The target is protein-disulfide reductase from Adineta steineri, possibly a single domain of it.

Target sequence: MAGVAKLFDGHILNKSDEKIDLDDEEYEETIIGLYFTASWCGPCQEFTPKLAKFYEQYSEEKNFEIIYIGSDDDEESFDEYYEKMPWLRLDFQQRKKVEELKKKFDIDGSPTLL

Starting nanobody, numbered sequentially rather than by an antibody scheme: EVQLQASGGGLVQAGGSLRLSCAASGRGVLPLPMAWFRQAPGKEREFVTAINLIDGSTSYTDSVKGRFTISRDNAKNTVYLEMNSLKPEDTAVYYCATSTTLTPGRIPYEESYKYWGQGTQVTVSS

A model of the two together, with the target as the first chain:
């Protein structure tokens, strides 16, 4: 878990645009899911509401959190799509970080949840 | 570390039915795709079926379609395989497997499954 925080270099935001420190005690035992997706992806549009329902039902019981890692080219599309998600996000400005993460985890398609 | 416990195997006559279960446990357990593979004596292990625990979508190899049904209980991190109309060629050790990576709409290759149960023997007599 501590290593996950370094991957994002402090650029994780919640729905209230507050920075989230994944090294906080609150996240010590938390499973962190990385959700690679984009608004232009048809299968993603179908899957995201199902993932949101699963998250709402089980995230506390199973102690997990999800981070939206978006590949949209413009911030308006990114923000509009994020409105459908109840979890955390990687700051849109981190475009290079998105590509680095895709390479690190060998992401070859969307949607992908790690 | 994820641990998988497969159970429910046994000896059954052709045309009969069995129900297998696979329970996932361990610290930090969030099994997302769960699958069944089987290995008959002298053969390579083969894919049987998989289920996406997020949305419930399923995949089946052709030889079992219409006869086998996979289902889930997300509260228990458990999947079930109901096997009906069993044939002698279904005789194998059945393994359940999972991964921490989920790509909806795709059947992950065997290599992507990182956690495997010890297997349960299914024997179908003629």

Nothing here has been measured: all structures and all effects on binding are computed predictions.

## Mutant 1: E111S

Problem: Can you tell me whether E111S, in the binder's CDR3, is predicted to improve or worsen binding to the target?

Solution: Neither; it looks neutral. Glu111 has no steady contact with the target, and neither does the serine that replaces it. Removing a negative charge probably matters little when the side chain has no partner across the interface. The starting nanobody remains the working design.

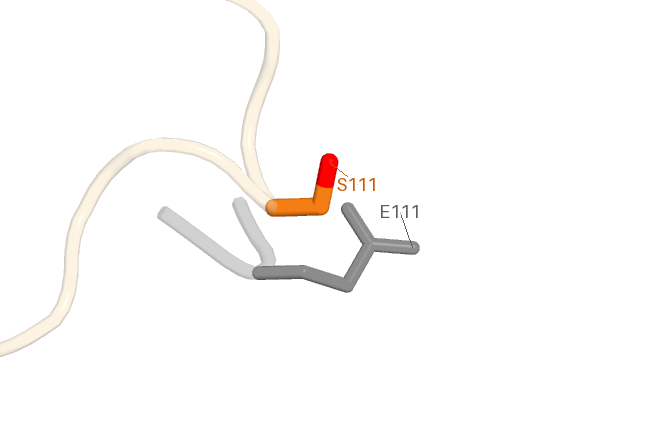
Close-up of E111S, with the old side chain in gray and the new one in orange; target residues, blue in these views, are too far away to appear here. Here and below, any dashes link polar atoms that lie close in one sampled model; a bond that most other predictions lack is treated as absent in the text.

## Mutant 2: N52Y

Problem: Would ordering N52Y, a CDR2 mutation, be expected to give me a better binder than I have now?

Solution: No, the prediction is a worse binder. The binder's Asn52 only grazes the target's Phe47. Tyrosine could in principle stack against that ring, but the mutant cannot be placed on the target with confidence. There may be too little room for an aromatic side chain here. Asn52 stays.

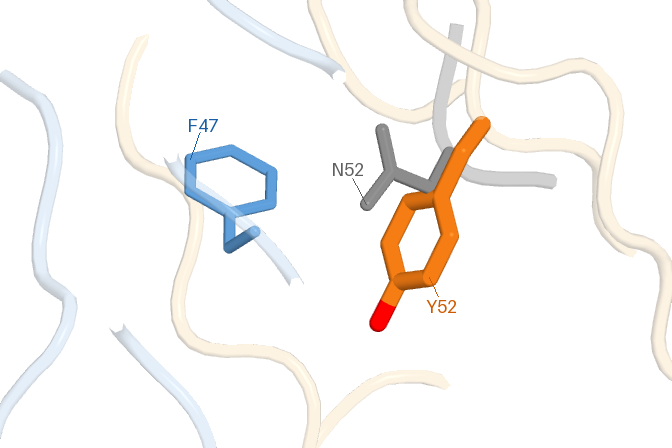
Close-up of N52Y with the target's Phe47.

## Mutant 3: P104I

Problem: Might you tell me whether P104I, in CDR3, makes the nanobody a weaker binder in the model?

Solution: Not weaker; it is predicted to be stronger, in fact. Like the proline before it, Ile104 rests against the target's Phe47, in a helix, and Pro111, in a loop. The gain appears next door, where the binder's Thr103 now packs against the target's Gly109 and hydrogen-bonds to its Thr112.

Proline restricts the backbone, so isoleucine may let CDR3 settle closer while still covering the same hydrophobic surface. P104I enters the working design.

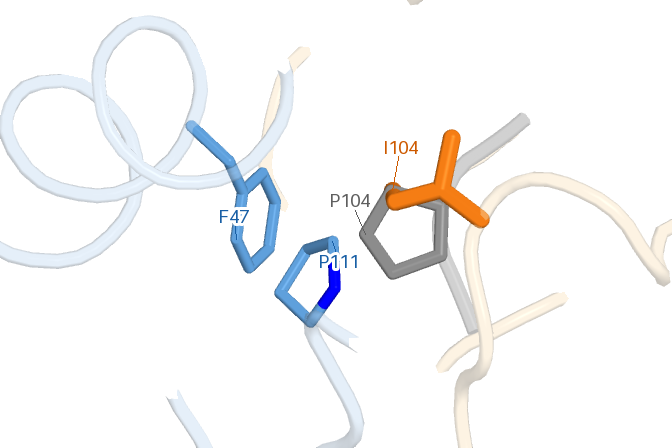
Close-up of P104I with the target's Phe47 and Pro111.

## Mutant 4: G28T

Problem: What does G28T, in CDR1, do to the binder's predicted affinity for the target?

Solution: It lowers it sharply. The binder's Gly28 makes only glancing contact with the target's Ile31, yet with threonine there the model finds no convincing complex. Glycine can adopt backbone angles that a β-branched residue such as threonine resists, and CDR1 may depend on that freedom, or simply on the lack of a side chain. Gly28 is kept.

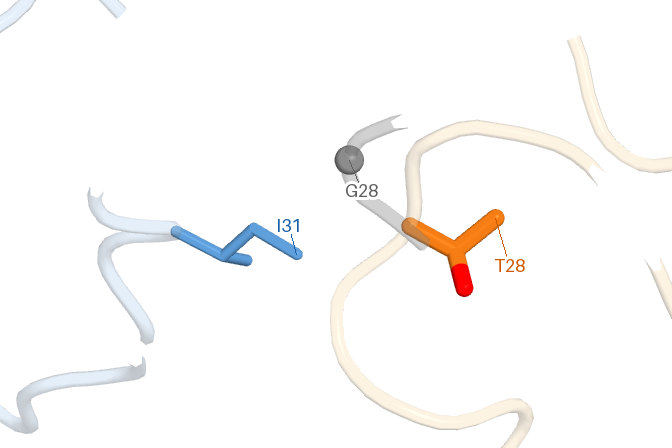
Close-up of G28T with the target's Ile31.

## Mutant 5: I54L

Problem: Does the CDR2 mutation I54L improve or worsen modelled binding?

Solution: It worsens it greatly. The binder's Ile54 sits against Phe47, Leu51 and Phe54, a hydrophobic patch on a helical face of the target. With leucine, the binding mode becomes uncertain. The two side chains have the same atoms but branch at different points, which suggests that this patch selects for shape as well as hydrophobicity. The working design keeps Ile54.

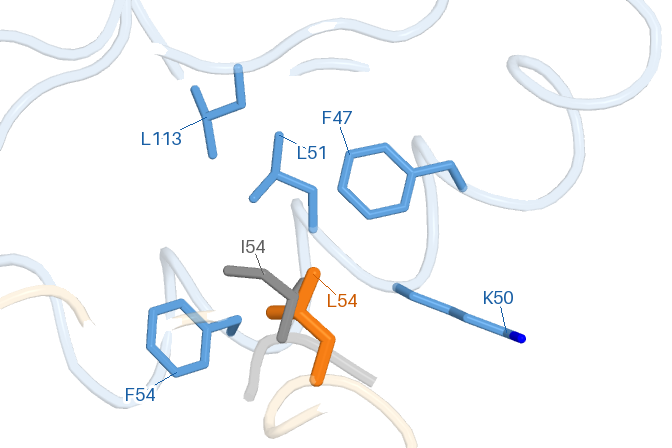
Close-up of I54L with the target's Phe47, Lys50, Leu51, Phe54 and Leu113.

## Mutant 6: I54Y

Problem: If I order I54Y, at the same CDR2 position, should I expect a better binder?

Solution: No, a far worse one is predicted. Where isoleucine fits against the target's Phe47, Leu51 and Phe54, tyrosine yields no trustworthy placement at all. Aromatic neighbours do not guarantee a home for another ring. Since leucine also fares badly, losing isoleucine's shape is a likelier explanation than tyrosine's hydroxyl alone. The mutation is dropped.

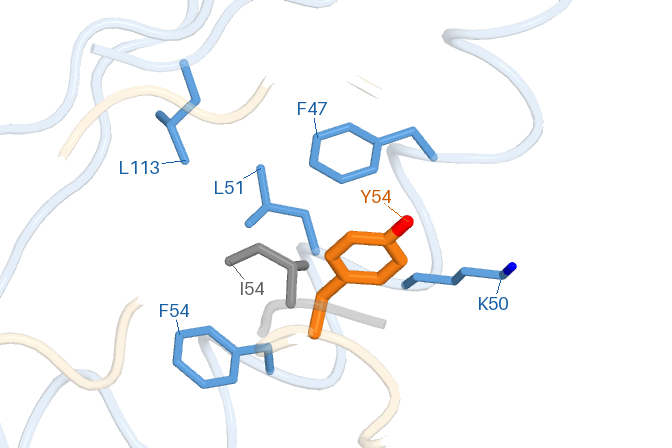
Close-up of I54Y with the target's Phe47, Lys50, Leu51, Phe54 and Leu113.

## Mutant 7: L102N

Problem: I was wondering whether L102N, in CDR3, is predicted to make this a weaker binder.

Solution: Yes, it is computed to be weaker. The binder's Leu102 does two jobs: its side chain packs on the target's Phe47, and its backbone hydrogen-bonds to the backbone of Leu113, in a target strand. Asparagine keeps the bond but loses the packing, plausibly because a polar amide is a poor match for the ring.

Elsewhere, the binder's Leu30 loses contact with the target's Lys62, and its Thr103 with the target's Gly109. Leu102 is retained.

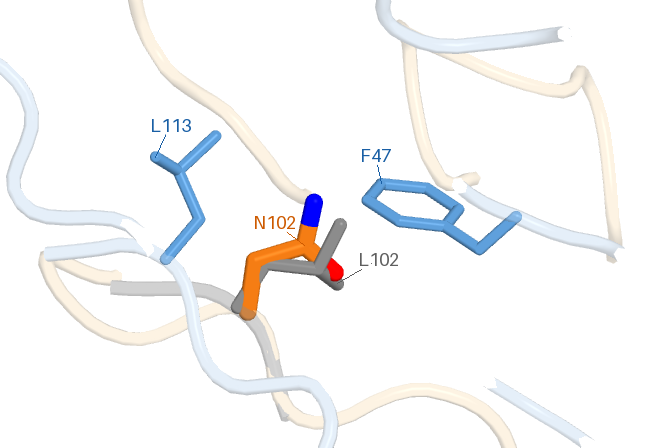
Close-up of L102N with the target's Phe47 and Leu113.

## Mutant 8: P33V

Problem: What happens to computed affinity with the CDR1 mutation P33V?

Solution: It rises. Neither Pro33 nor Val33 steadily touches the target, so the effect is presumably indirect. The binder's Arg106 gains a hydrogen bond to the backbone of the target's Asp108, while its Leu30 slips off the target's Phe54.

Replacing proline may let the loops sit a little differently, though these contact changes do not clearly account for the gain. P33V joins P104I in the working design.

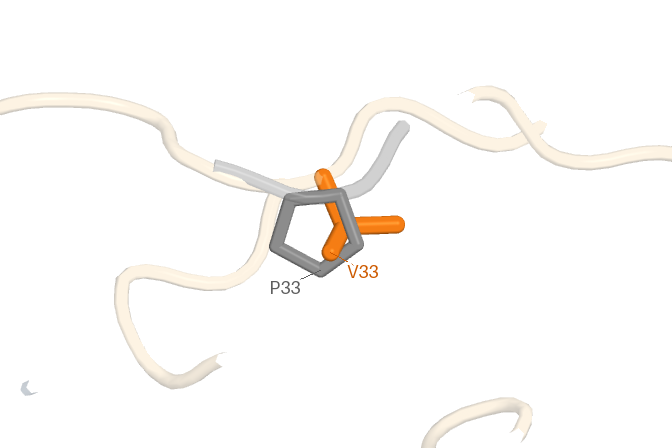
Close-up of P33V, with no target residue near enough to be shown.

## Mutant 9: I54F

Problem: Can you tell me whether I54F, in CDR2, helps or hurts predicted binding?

Solution: It hurts it badly. Phenylalanine is hydrophobic and lacks tyrosine's hydroxyl, yet it too leaves the model unsure how the binder sits. Leucine, tyrosine and phenylalanine all give up the β-branch of isoleucine, so the target's Phe47, Leu51 and Phe54 appear to favor that particular compact shape. Ile54 stays in place.

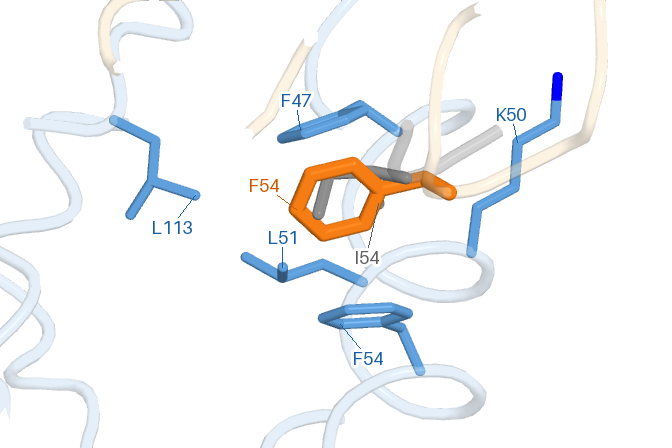
Close-up of I54F with the target's Phe47, Lys50, Leu51, Phe54 and Leu113.

## Mutant 10: L53Y

Problem: Would L53Y, also in CDR2, give me a better binder by prediction?

Solution: No, it is expected to be much worse. The binder's Leu53 just brushes the target's Phe54, and tyrosine does no more. The binder's Leu30 regains Phe54 but loses the target's Lys62, and Arg106 gives up its hydrogen bond to the backbone of the target's Asp108.

These shifts hardly explain so large a drop. One possibility is that the ring disturbs the loop carrying the binder's Ile54. The working design is unchanged.

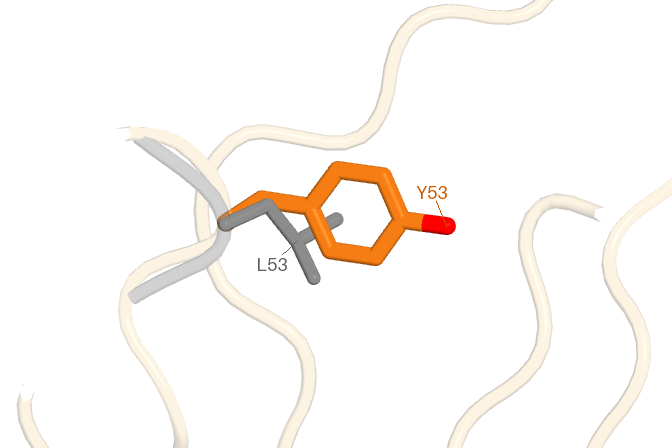
Close-up of L53Y, with no target residue close enough to be drawn.

## Mutant 11: R106K

Problem: Could you tell me if the CDR3 mutation R106K weakens modelled binding?

Solution: It is predicted to be not weaker, just equivalent. The binder's Arg106 packs against Asp108 in a target loop, forms a salt bridge with it and hydrogen-bonds to its backbone. Lysine keeps the packing and the salt bridge but not the backbone bond. The charge pairing therefore seems to matter more than that extra bond. With nothing gained, Arg106 remains.

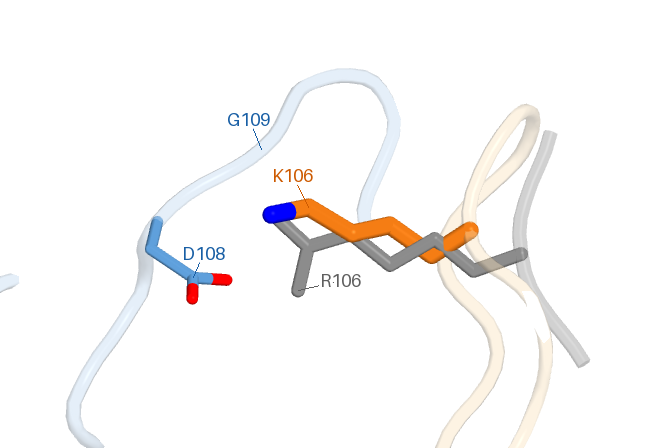
Close-up of R106K with the target's Asp108 and Gly109.

## Mutant 12: L32Y

Problem: What does L32Y, in CDR1, do to the expected affinity?

Solution: It raises it. The binder's Leu32 packs only on the target's Leu113. Tyrosine keeps that contact, extends along the strand to Leu114 and hydrogen-bonds to the Leu114 backbone. A ring tipped with a hydroxyl seems well suited to a strand that offers both greasy side chains and an accessible polar backbone.

The binder's Arg106 loses its bond to the backbone of the target's Asp108, which already looked dispensable. L32Y is carried forward alongside P33V and P104I.

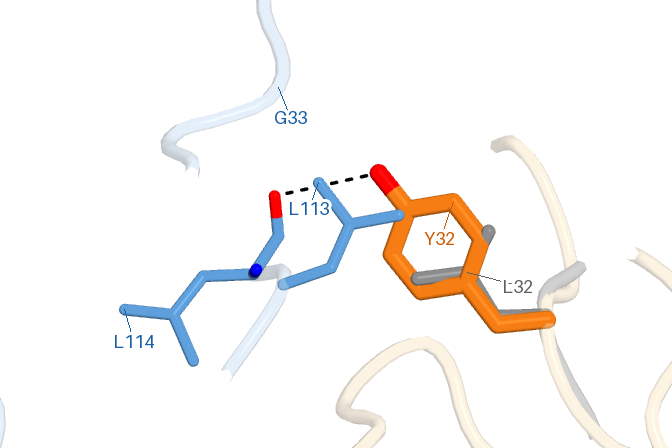
Close-up of L32Y with the target's Gly33, Leu113 and Leu114.

## Mutant 13: L102I

Problem: Is L102I, in CDR3, predicted to improve binding or to worsen it?

Solution: To worsen it, by a wide margin. Like asparagine, isoleucine preserves the backbone hydrogen bond with the target's Leu113 but loses the packing on Phe47. The binder's Tyr32 also loses its bond to the backbone of the target's Leu114.

Hydrophobicity alone is apparently not enough: reaching Phe47 seems to take both leucine's nonpolar tip and its branching pattern. The working design keeps Leu102.

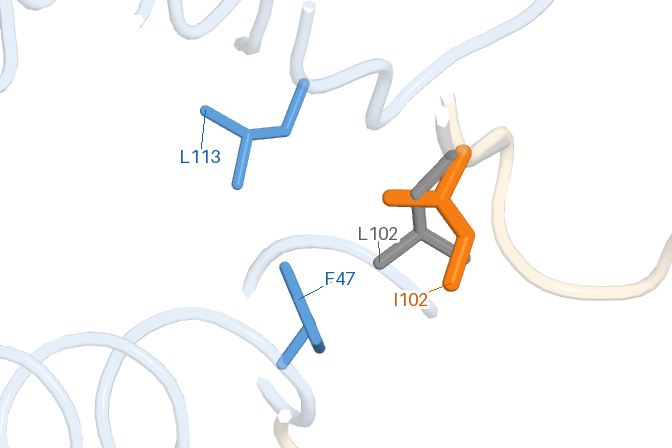
Close-up of L102I with the target's Phe47 and Leu113.

## Mutant 14: L30I

Problem: Should I expect a better binder if I order the CDR1 mutation L30I?

Solution: No, the model predicts a worse one. The binder's Leu30 lies against the target's Ile31 and Phe64, both in strands, and Lys62, in a helix. Isoleucine touches the same residues, so the contacts do not explain the loss. Branching nearer the backbone may make the fit less snug. Leu30 stays.

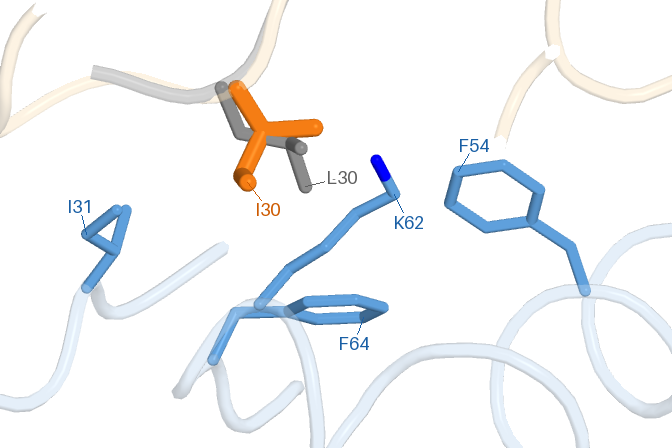
Close-up of L30I with the target's Ile31, Phe54, Lys62 and Phe64.

## Mutant 15: I104P

Problem: I was wondering whether I104P, which restores the original CDR3 residue, makes for a weaker predicted binder.

Solution: Yes, a weaker one is predicted. In the current working design, Ile104 packs on the target's Phe47 and Pro111 and also makes a backbone-to-backbone hydrogen bond with Pro111. Proline keeps the packing but, having no amide hydrogen to donate, cannot make that bond.

The binder's Thr103 also loses the target's Gly109 and Thr112, undoing what P104I brought. This supports the idea that position 104 works largely through its backbone. Ile104 is kept.

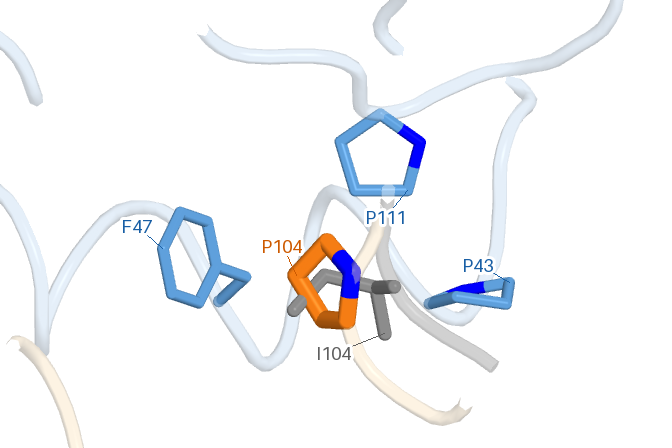
Close-up of I104P with the target's Pro43, Phe47 and Pro111.

## Mutant 16: V29A

Problem: What does V29A, in CDR1, do to the modelled affinity?

Solution: Nothing meaningful; predicted affinity holds steady. The binder's Val29 only skims the target's Ile31, and alanine does likewise. The two lost methyl groups seem to contribute little, even though both neighbouring binder positions are sensitive to mutation. The working design retains Val29.

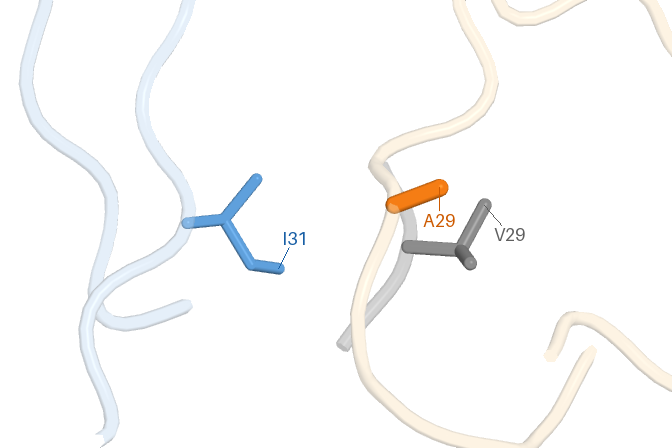
Close-up of V29A with the target's Ile31.

## Mutant 17: T103S

Problem: Can you tell me whether T103S, in CDR3, improves or worsens computed binding?

Solution: It worsens it. The binder's Thr103 hydrogen-bonds to the target's Thr112 and packs against Gly109 in the preceding loop. Serine keeps the hydrogen bond but loses the packing. Glycine leaves its backbone exposed to close approach, and threonine's methyl group probably fills that space. Thr103 stays.

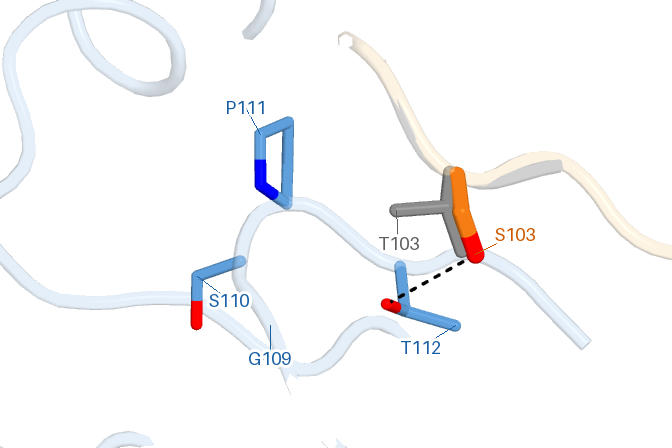
Close-up of T103S with the target's Gly109, Ser110, Pro111 and Thr112.

## What the target wants

The best design carries L32Y, P33V and P104I. It is predicted to bind far better than the starting nanobody, and its interface is modelled with confidence.

Final sequence: EVQLQASGGGLVQAGGSLRLSCAASGRGVLPYVMAWFRQAPGKEREFVTAINLIDGSTSYTDSVKGRFTISRDNAKNTVYLEMNSLKPEDTAVYYCATSTTLTIGRIPYEESYKYWGQGTQVTVSS

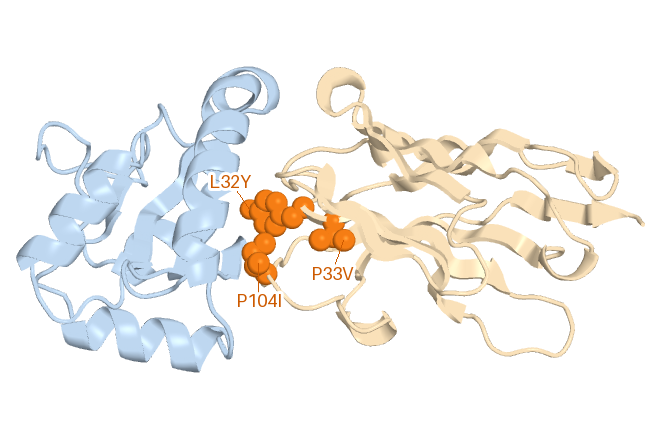
The whole final complex, with the target in pale blue, the binder in pale orange and the side chains that differ from the start as orange spheres.

The predictions favor hydrophobic side chains of closely matched shape. The binder needs isoleucine at 54 for the target's Phe47, Leu51 and Phe54, leucine at 102 for Phe47, and leucine at 30 for Ile31, Lys62 and Phe64. Swapping leucine and isoleucine lowers predicted binding at each of these positions.

Along the target's stretch from Asp108 to Leu114, the predictions favor packing combined with polar bonds. The binder's Tyr32 engages Leu113 and Leu114, the backbones of its Leu102 and Ile104 pair with Leu113 and Pro111, and its Thr103 meets Gly109 and Thr112. Either arginine or lysine at 106 serves as a partner for Asp108.

The binder's Asp55 lies against the target's Phe47 and Lys50, and its framework residues Asn74 and Asn77 hydrogen-bond to Lys62, with Asn74 also resting on Tyr58. These binder positions are not mutated here, so their preferences are unknown. Alanine at binder position 29 and serine at 111 make little predicted difference.

The predictions argue against proline at binder positions 33 and 104, tyrosine at 52 or 53, aromatic rings at 54, asparagine at 102, serine at 103, and threonine in place of Gly28.